Reading changes to a minibinder against an anti-sigma factor antagonist

The target is an anti-sigma factor antagonist from Bacteroidota, or possibly one domain of it: MDFKIEKKDKYTEIQVMVDKLDTHIAPSLKSELVLIAGNGEKNIILDLSNARYCDSSGLSAILVANRLCKNANGVFVLSGLQTAVERLITISQLDTVLNIADDMVQAEEMLNKELDKE

The starting design is a minibinder of 85 residues: RTFRAEVEAPEGYRATARAAEDPEGKLLITVFFAPENSNAKLPDVDLIGADAVPEVGESLDVTVDVDGHTLRVRVTALTEEEANQ

Folding the sequences together gives this model.
């Protein structure tokens, strides 16, 4: 399995189960994100702790997730970036527009804080 | 390499662009796009990869579709002198 989707109390968790978020899985991830949003889920945490690599296709899927949550007035949090992926996000300046957490504990705290503001 | 990315926003909007090489050496272009009057904390962002990378001192034009608008981004590979300004 390439990714695992679990509906939690306040958000949907998506965990990437492979070490590369690239062209091989990014289209499938985008399709799942559209389905999740279509079911009324507006809060998503994407766990990338298993991914050591990401390319432009992977970043595009991350941006789809962010846009879907923003359009639904919900919250998107990206969690568990390894060094190479974090660098790519910084170089592209996507760290200025994404909510990024160190791990799932921080991600849940960050999501709850954002939900209290809305 | 250091790149300059320039984008002209359509009327009523503001836009900026950035360019860098990804780990595979492909050009990664990030476009930040928002209505001119928006102070939105999270502006719309779109991302495009290009197969070609300009040589130092050269430019490459790429079109990007963002939120129903077609934008042209000019990416220039800067000389060492230009990058230090």

The site on the target is mostly helical. It offers hydrophobic side chains, including Leu59, Leu63, Leu88, Ile91 and Val97, alongside polar Ser56 and Ser92 and positively charged Arg67 and Lys70. Target loops contribute Tyr53 and Gln93. The binder faces this surface with its second, third and fourth strands and nearby loops. Nothing here is measured in an assay: structures and effects on binding are all computed.

What happens with Leu47Thr, in the binder's fourth strand?

Prediction: The mutant comes out about level with the starting design, which is kept. Leucine rests against target Ser56, Leu59 and Leu63, whereas the smaller threonine only grazes them. Close packing here seems dispensable, although small contact shifts elsewhere may compensate.

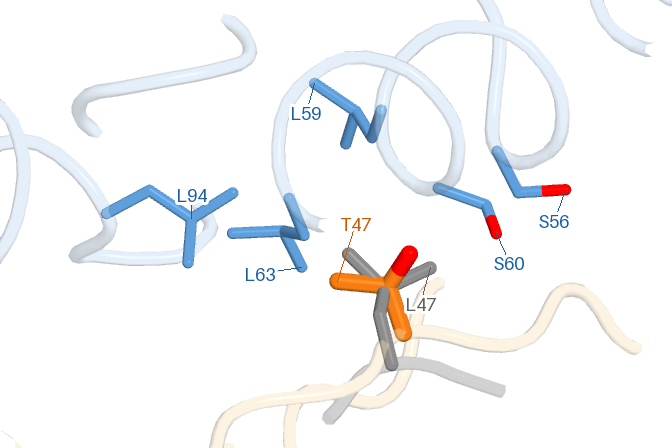
Leu47Thr near target Ser56, Leu59 and Leu63, with the old side chain in gray, the new one in orange and target residues in blue. Throughout, dashed lines are the polar contacts of just the one model drawn; the text follows the consensus of the predictions, so the two can differ.

How does Phe32Asn, in the third strand, fare?

Prediction: It is expected to hurt, and phenylalanine stays. The aromatic ring lies against target Gln93 and Val97, coverage that a small polar amide would probably struggle to replace. The mutant cannot be placed reliably, so its contacts are unknown.

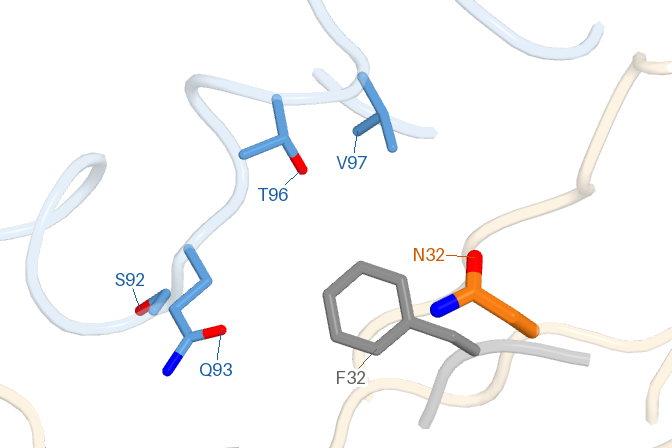
Phe32Asn with target Gln93 and Val97.

What does Leu42Asn do in the loop before the fourth strand?

Prediction: This mutant comes out far ahead and becomes the best design so far. Both residues make a backbone hydrogen bond to target Lys70, but leucine leans on target Val97, while asparagine settles against Lys70 itself. A polar side chain may suit this charged neighbor better. Elsewhere, binder Glu24 and Leu28 gain packing and two close pairings of like charges disappear, so the benefit may not all be local.

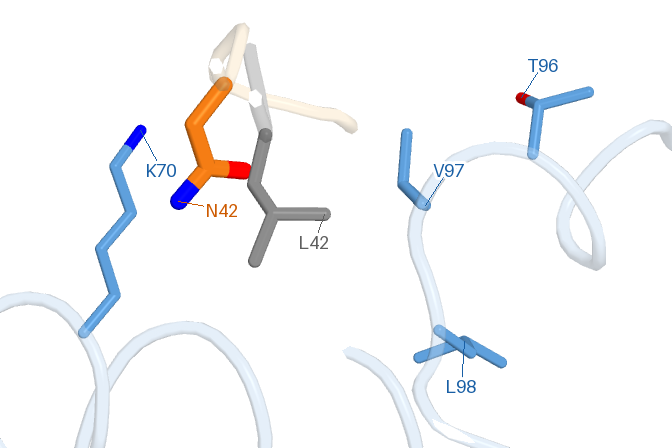
Leu42Asn with target Lys70 and Val97.

With Asn42 in place, what follows from Leu47Pro in the fourth strand?

Prediction: The change is expected to hurt badly and is dropped. Leucine touches target Ser56 and Leu59, and proline still finds partners in target Leu59, Ser60 and Leu63. Since threonine is tolerated here, the likely trouble is the backbone: proline's ring restricts its shape and removes the amide hydrogen used in strand pairing.

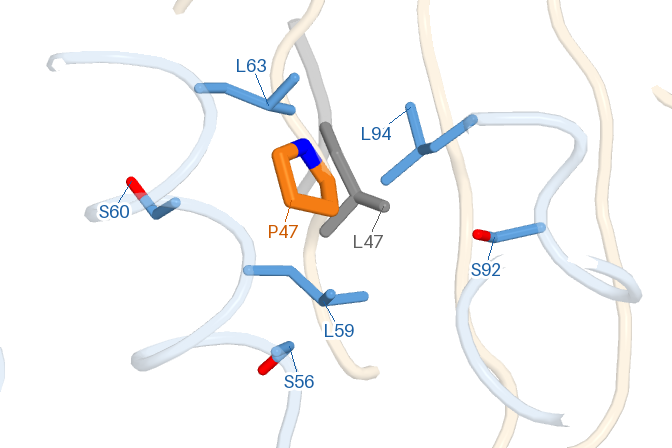
Leu47Pro with target Ser56, Leu59, Ser60 and Leu63.

Where does Val45Ile, in the same strand, land?

Prediction: It lands far behind the best design so far. Isoleucine keeps valine's contacts with target Leu63 and Val97 and adds target Leu94, while binder Pro43 gains a backbone hydrogen bond to target Lys70. These contacts do not explain the setback, though the space may be too tight for an extra carbon. Valine stays.

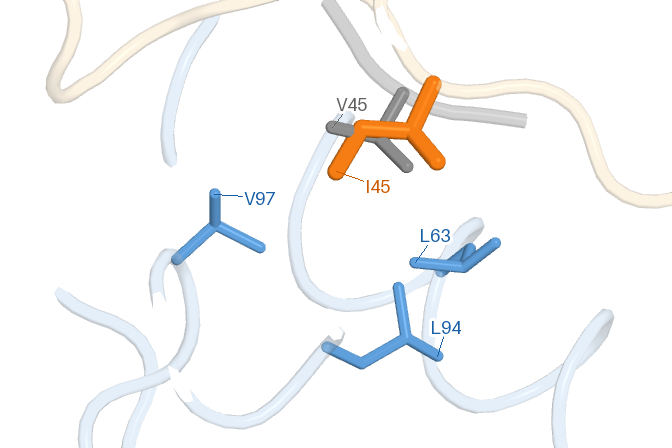
Val45Ile with target Leu63, Leu94 and Val97.

What about Arg18His, in the second strand?

Prediction: It is expected to help, and is carried forward. Arginine lies along target Gln93 and hydrogen bonds to it. Histidine sits against target Ser92 and Gln93 and hydrogen bonds to the backbone of target Ile91. A compact polar ring may fit this end of the helix better than a long, flexible chain.

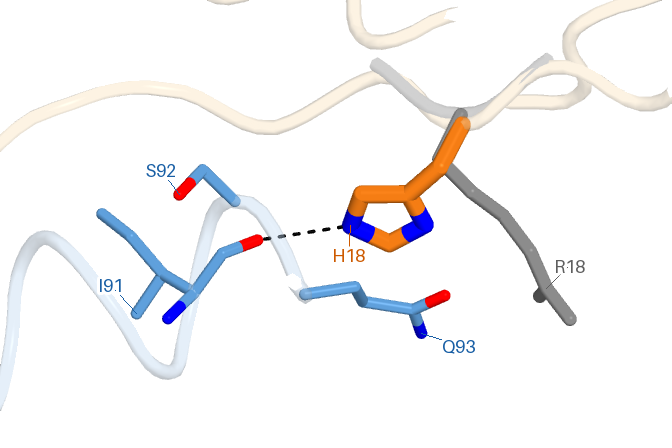
Arg18His with target Ile91, Ser92 and Gln93.

How does the design respond to Pro23Tyr, in the loop after the second strand?

Prediction: Little difference is expected, so proline remains. Proline only brushes target Leu88 and Ile91. Tyrosine reaches target Tyr53, Ala84 and Leu88 and hydrogen bonds to the backbone of target Cys54, while binder Leu28 loses its contact with target Ile91. The added interactions bring no clear net gain.

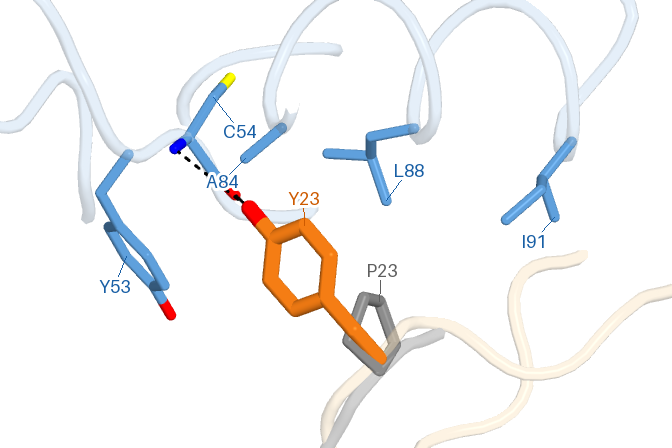
Pro23Tyr with target Tyr53, Cys54, Ala84 and Leu88.

What comes of Leu28Met, in the third strand?

Prediction: The mutant roughly ties with the best design so far and is set aside. Both side chains meet target Ser56 and Leu88, with methionine trading target Ile91 for Ser92. Binder Asp22 gains hydrogen bonds to target Ser56 but also approaches the like charge of target Asp55, effects that may cancel.

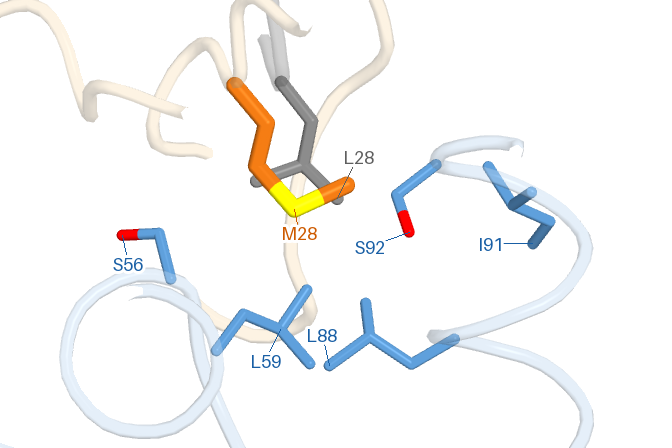
Leu28Met with target Ser56, Leu88, Ile91 and Ser92.

And Asp22Met, at the end of the second strand?

Prediction: This one comes out behind, and aspartate stays. Aspartate has only glancing contact with target Leu88 and Ile91, whereas methionine presses on Leu88. Although some neighboring contacts form, binder Leu28 loses target Leu88, and binder Glu24 loses its hydrogen bond and packing with target Tyr53. The new side chain may displace more than it supplies.

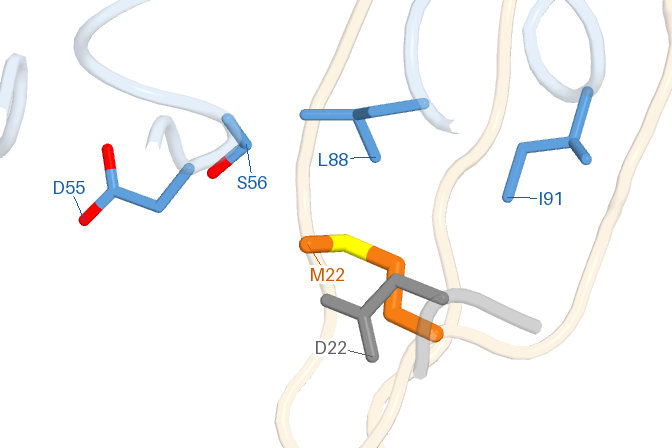
Asp22Met with target Asp55, Leu88 and Ile91.

What is the effect of Glu21Leu, one position earlier?

Prediction: The change is expected to help, giving a new best design so far. Glutamate and leucine alike scarcely reach target Ile91, and binder Leu28 loses its packing there, so the contacts do not account for the gain. Removing a negative charge or steadying the strand might contribute.

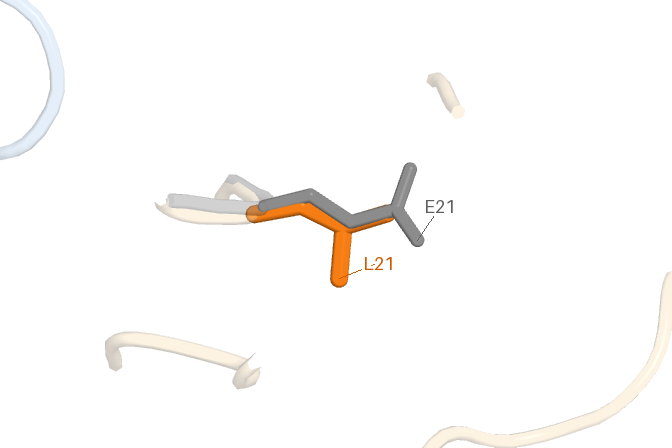
Glu21Leu, with no target residue near enough to be drawn.

How does Asp46Leu, in the fourth strand, compare?

Prediction: It falls far behind and is not kept. Aspartate forms a salt bridge with target Arg67, while leucine finds no lasting partner on the target. Losing that charge pair is the likeliest cause, though binder Glu24 also stops resting against target Tyr53.

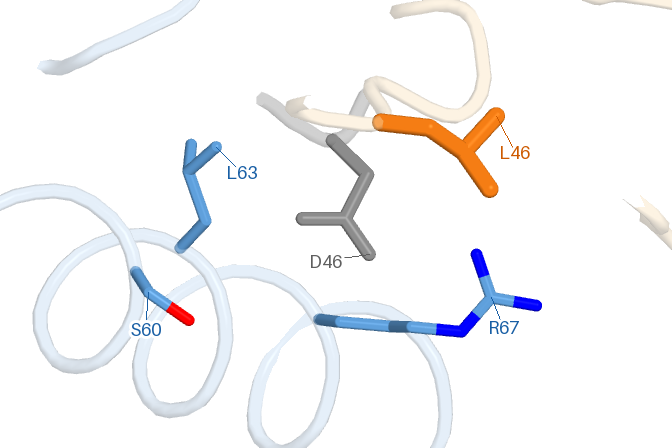
Asp46Leu with target Leu63 and Arg67.

What does Leu28Phe do in the third strand?

Prediction: It is expected neither to help nor to hurt much, and leucine stays. Leucine now contacts target Leu88, and the larger ring adds target Ser56, Leu59 and Ser92. Among other shifts, binder His18 loses a hydrogen bond it has by now formed with target Gln93, and binder Leu47 leaves target Ser56. Gains and losses appear to balance.

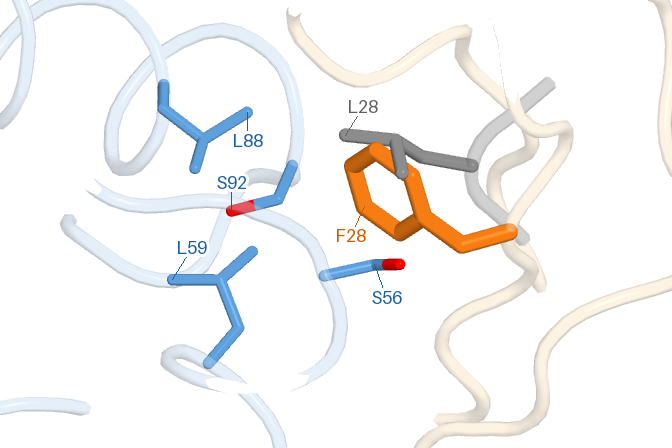
Leu28Phe with target Ser56, Leu59, Leu88 and Ser92.

Where does Thr30His, further along that strand, come out?

Prediction: It comes out far behind, so threonine is retained. Threonine hydrogen bonds to the backbone of target Ser92. Histidine lies against target Ser92 and Leu94 without making that bond. A small, well-placed hydroxyl is probably worth more here than added bulk.

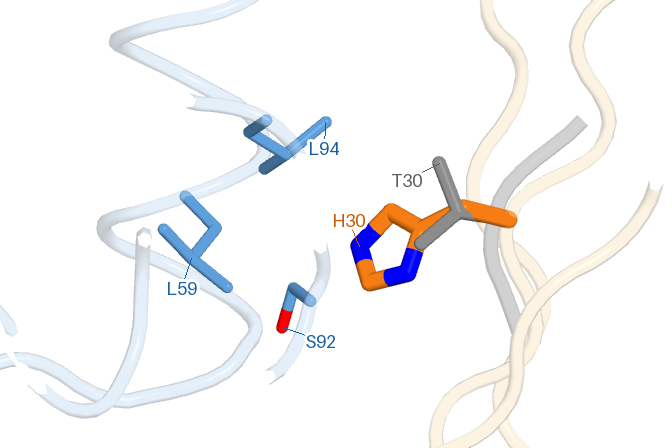
Thr30His with target Ser92 and Leu94.

What happens with Asp46Lys, in the fourth strand?

Prediction: The change is expected to hurt greatly and is discarded. The salt bridge to target Arg67 vanishes, and lysine, positive like arginine, makes no stable target contact. Binder Glu24 again loses its packing with target Tyr53. Because neutral leucine also fares very poorly, loss of the acid may be explanation enough, without invoking repulsion.

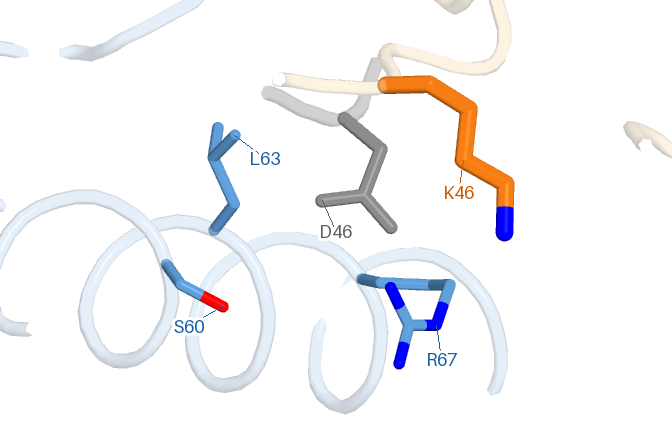
Asp46Lys with target Leu63 and Arg67.

How does Gly49Ser, also in the fourth strand, fare?

Prediction: The two designs come out about even, and glycine remains. Either residue merely skims target Ser56, so the added hydroxyl seems to have little to do at this edge of the site.

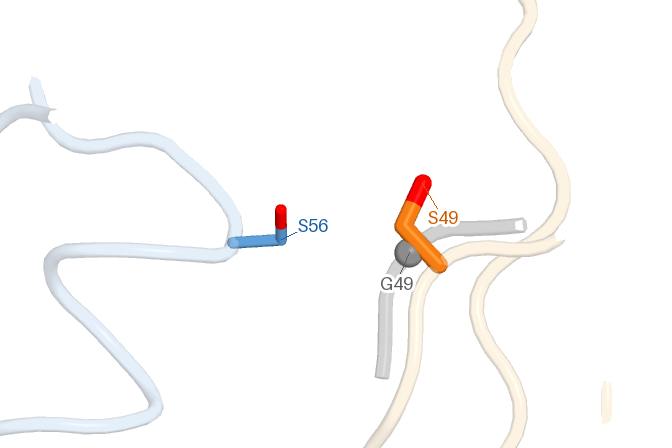
Gly49Ser with target Ser56.

What follows from Val45Pro, in the same strand?

Prediction: The mutant trails far behind the best design so far. Valine touches target Val97 and uses its backbone to hydrogen bond with target Arg67. Proline contacts target Leu63, Leu94 and Val97 but lacks that bond, and binder His18, Phe32 and Asn42 also lose contacts. Its rigid ring probably distorts the strand and shifts the interface. Valine is kept.

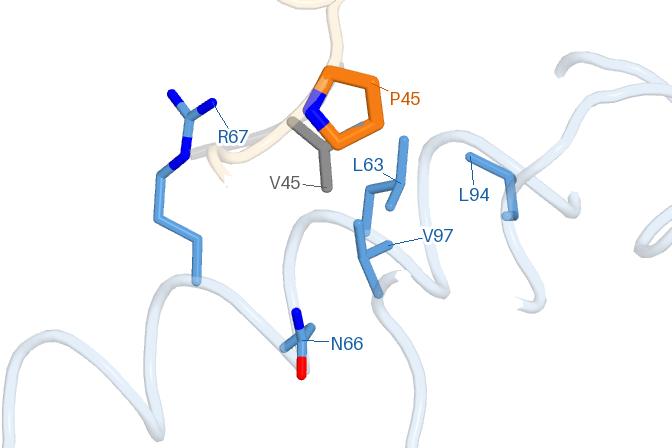
Val45Pro with target Leu63, Arg67, Leu94 and Val97.

The best design overall carries Arg18His + Glu21Leu + Leu42Asn and comes out far ahead of the start in the prediction, with a confidently modelled interface: RTFRAEVEAPEGYRATAHAALDPEGKLLITVFFAPENSNAKNPDVDLIGADAVPEVGESLDVTVDVDGHTLRVRVTALTEEEANQ

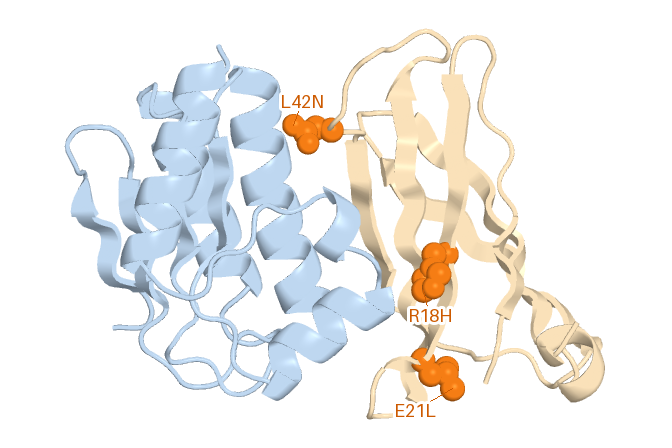
The final complex, with the target in pale blue, the binder in pale orange and side chains that differ from the start as orange spheres.

Against this target, the predictions favor a binder that combines hydrophobic packing with precisely placed polar groups. In the third strand, that means a small hydroxyl at position 30 for the backbone of target Ser92, and phenylalanine at 32 over target Gln93 and Val97. In the fourth, it means valine at 45 and an acid at 46 facing target Arg67. Binder Asp44 also pairs with target Lys70, though no mutant tests it. Around this core, the predictions prefer histidine at 18 beside target Gln93, asparagine at 42 beside target Lys70 and, for unclear reasons, leucine at 21.

Binder position 28 accepts the other hydrophobic side chains tried, and 23, 47 and 49 allow some variation. The predictions disfavor proline at 45 or 47, extra bulk at 30 or 45, a small polar residue at 32, methionine at 22 and loss of the acid at 46. Added contact alone is a poor guide, especially when it costs an existing hydrogen bond.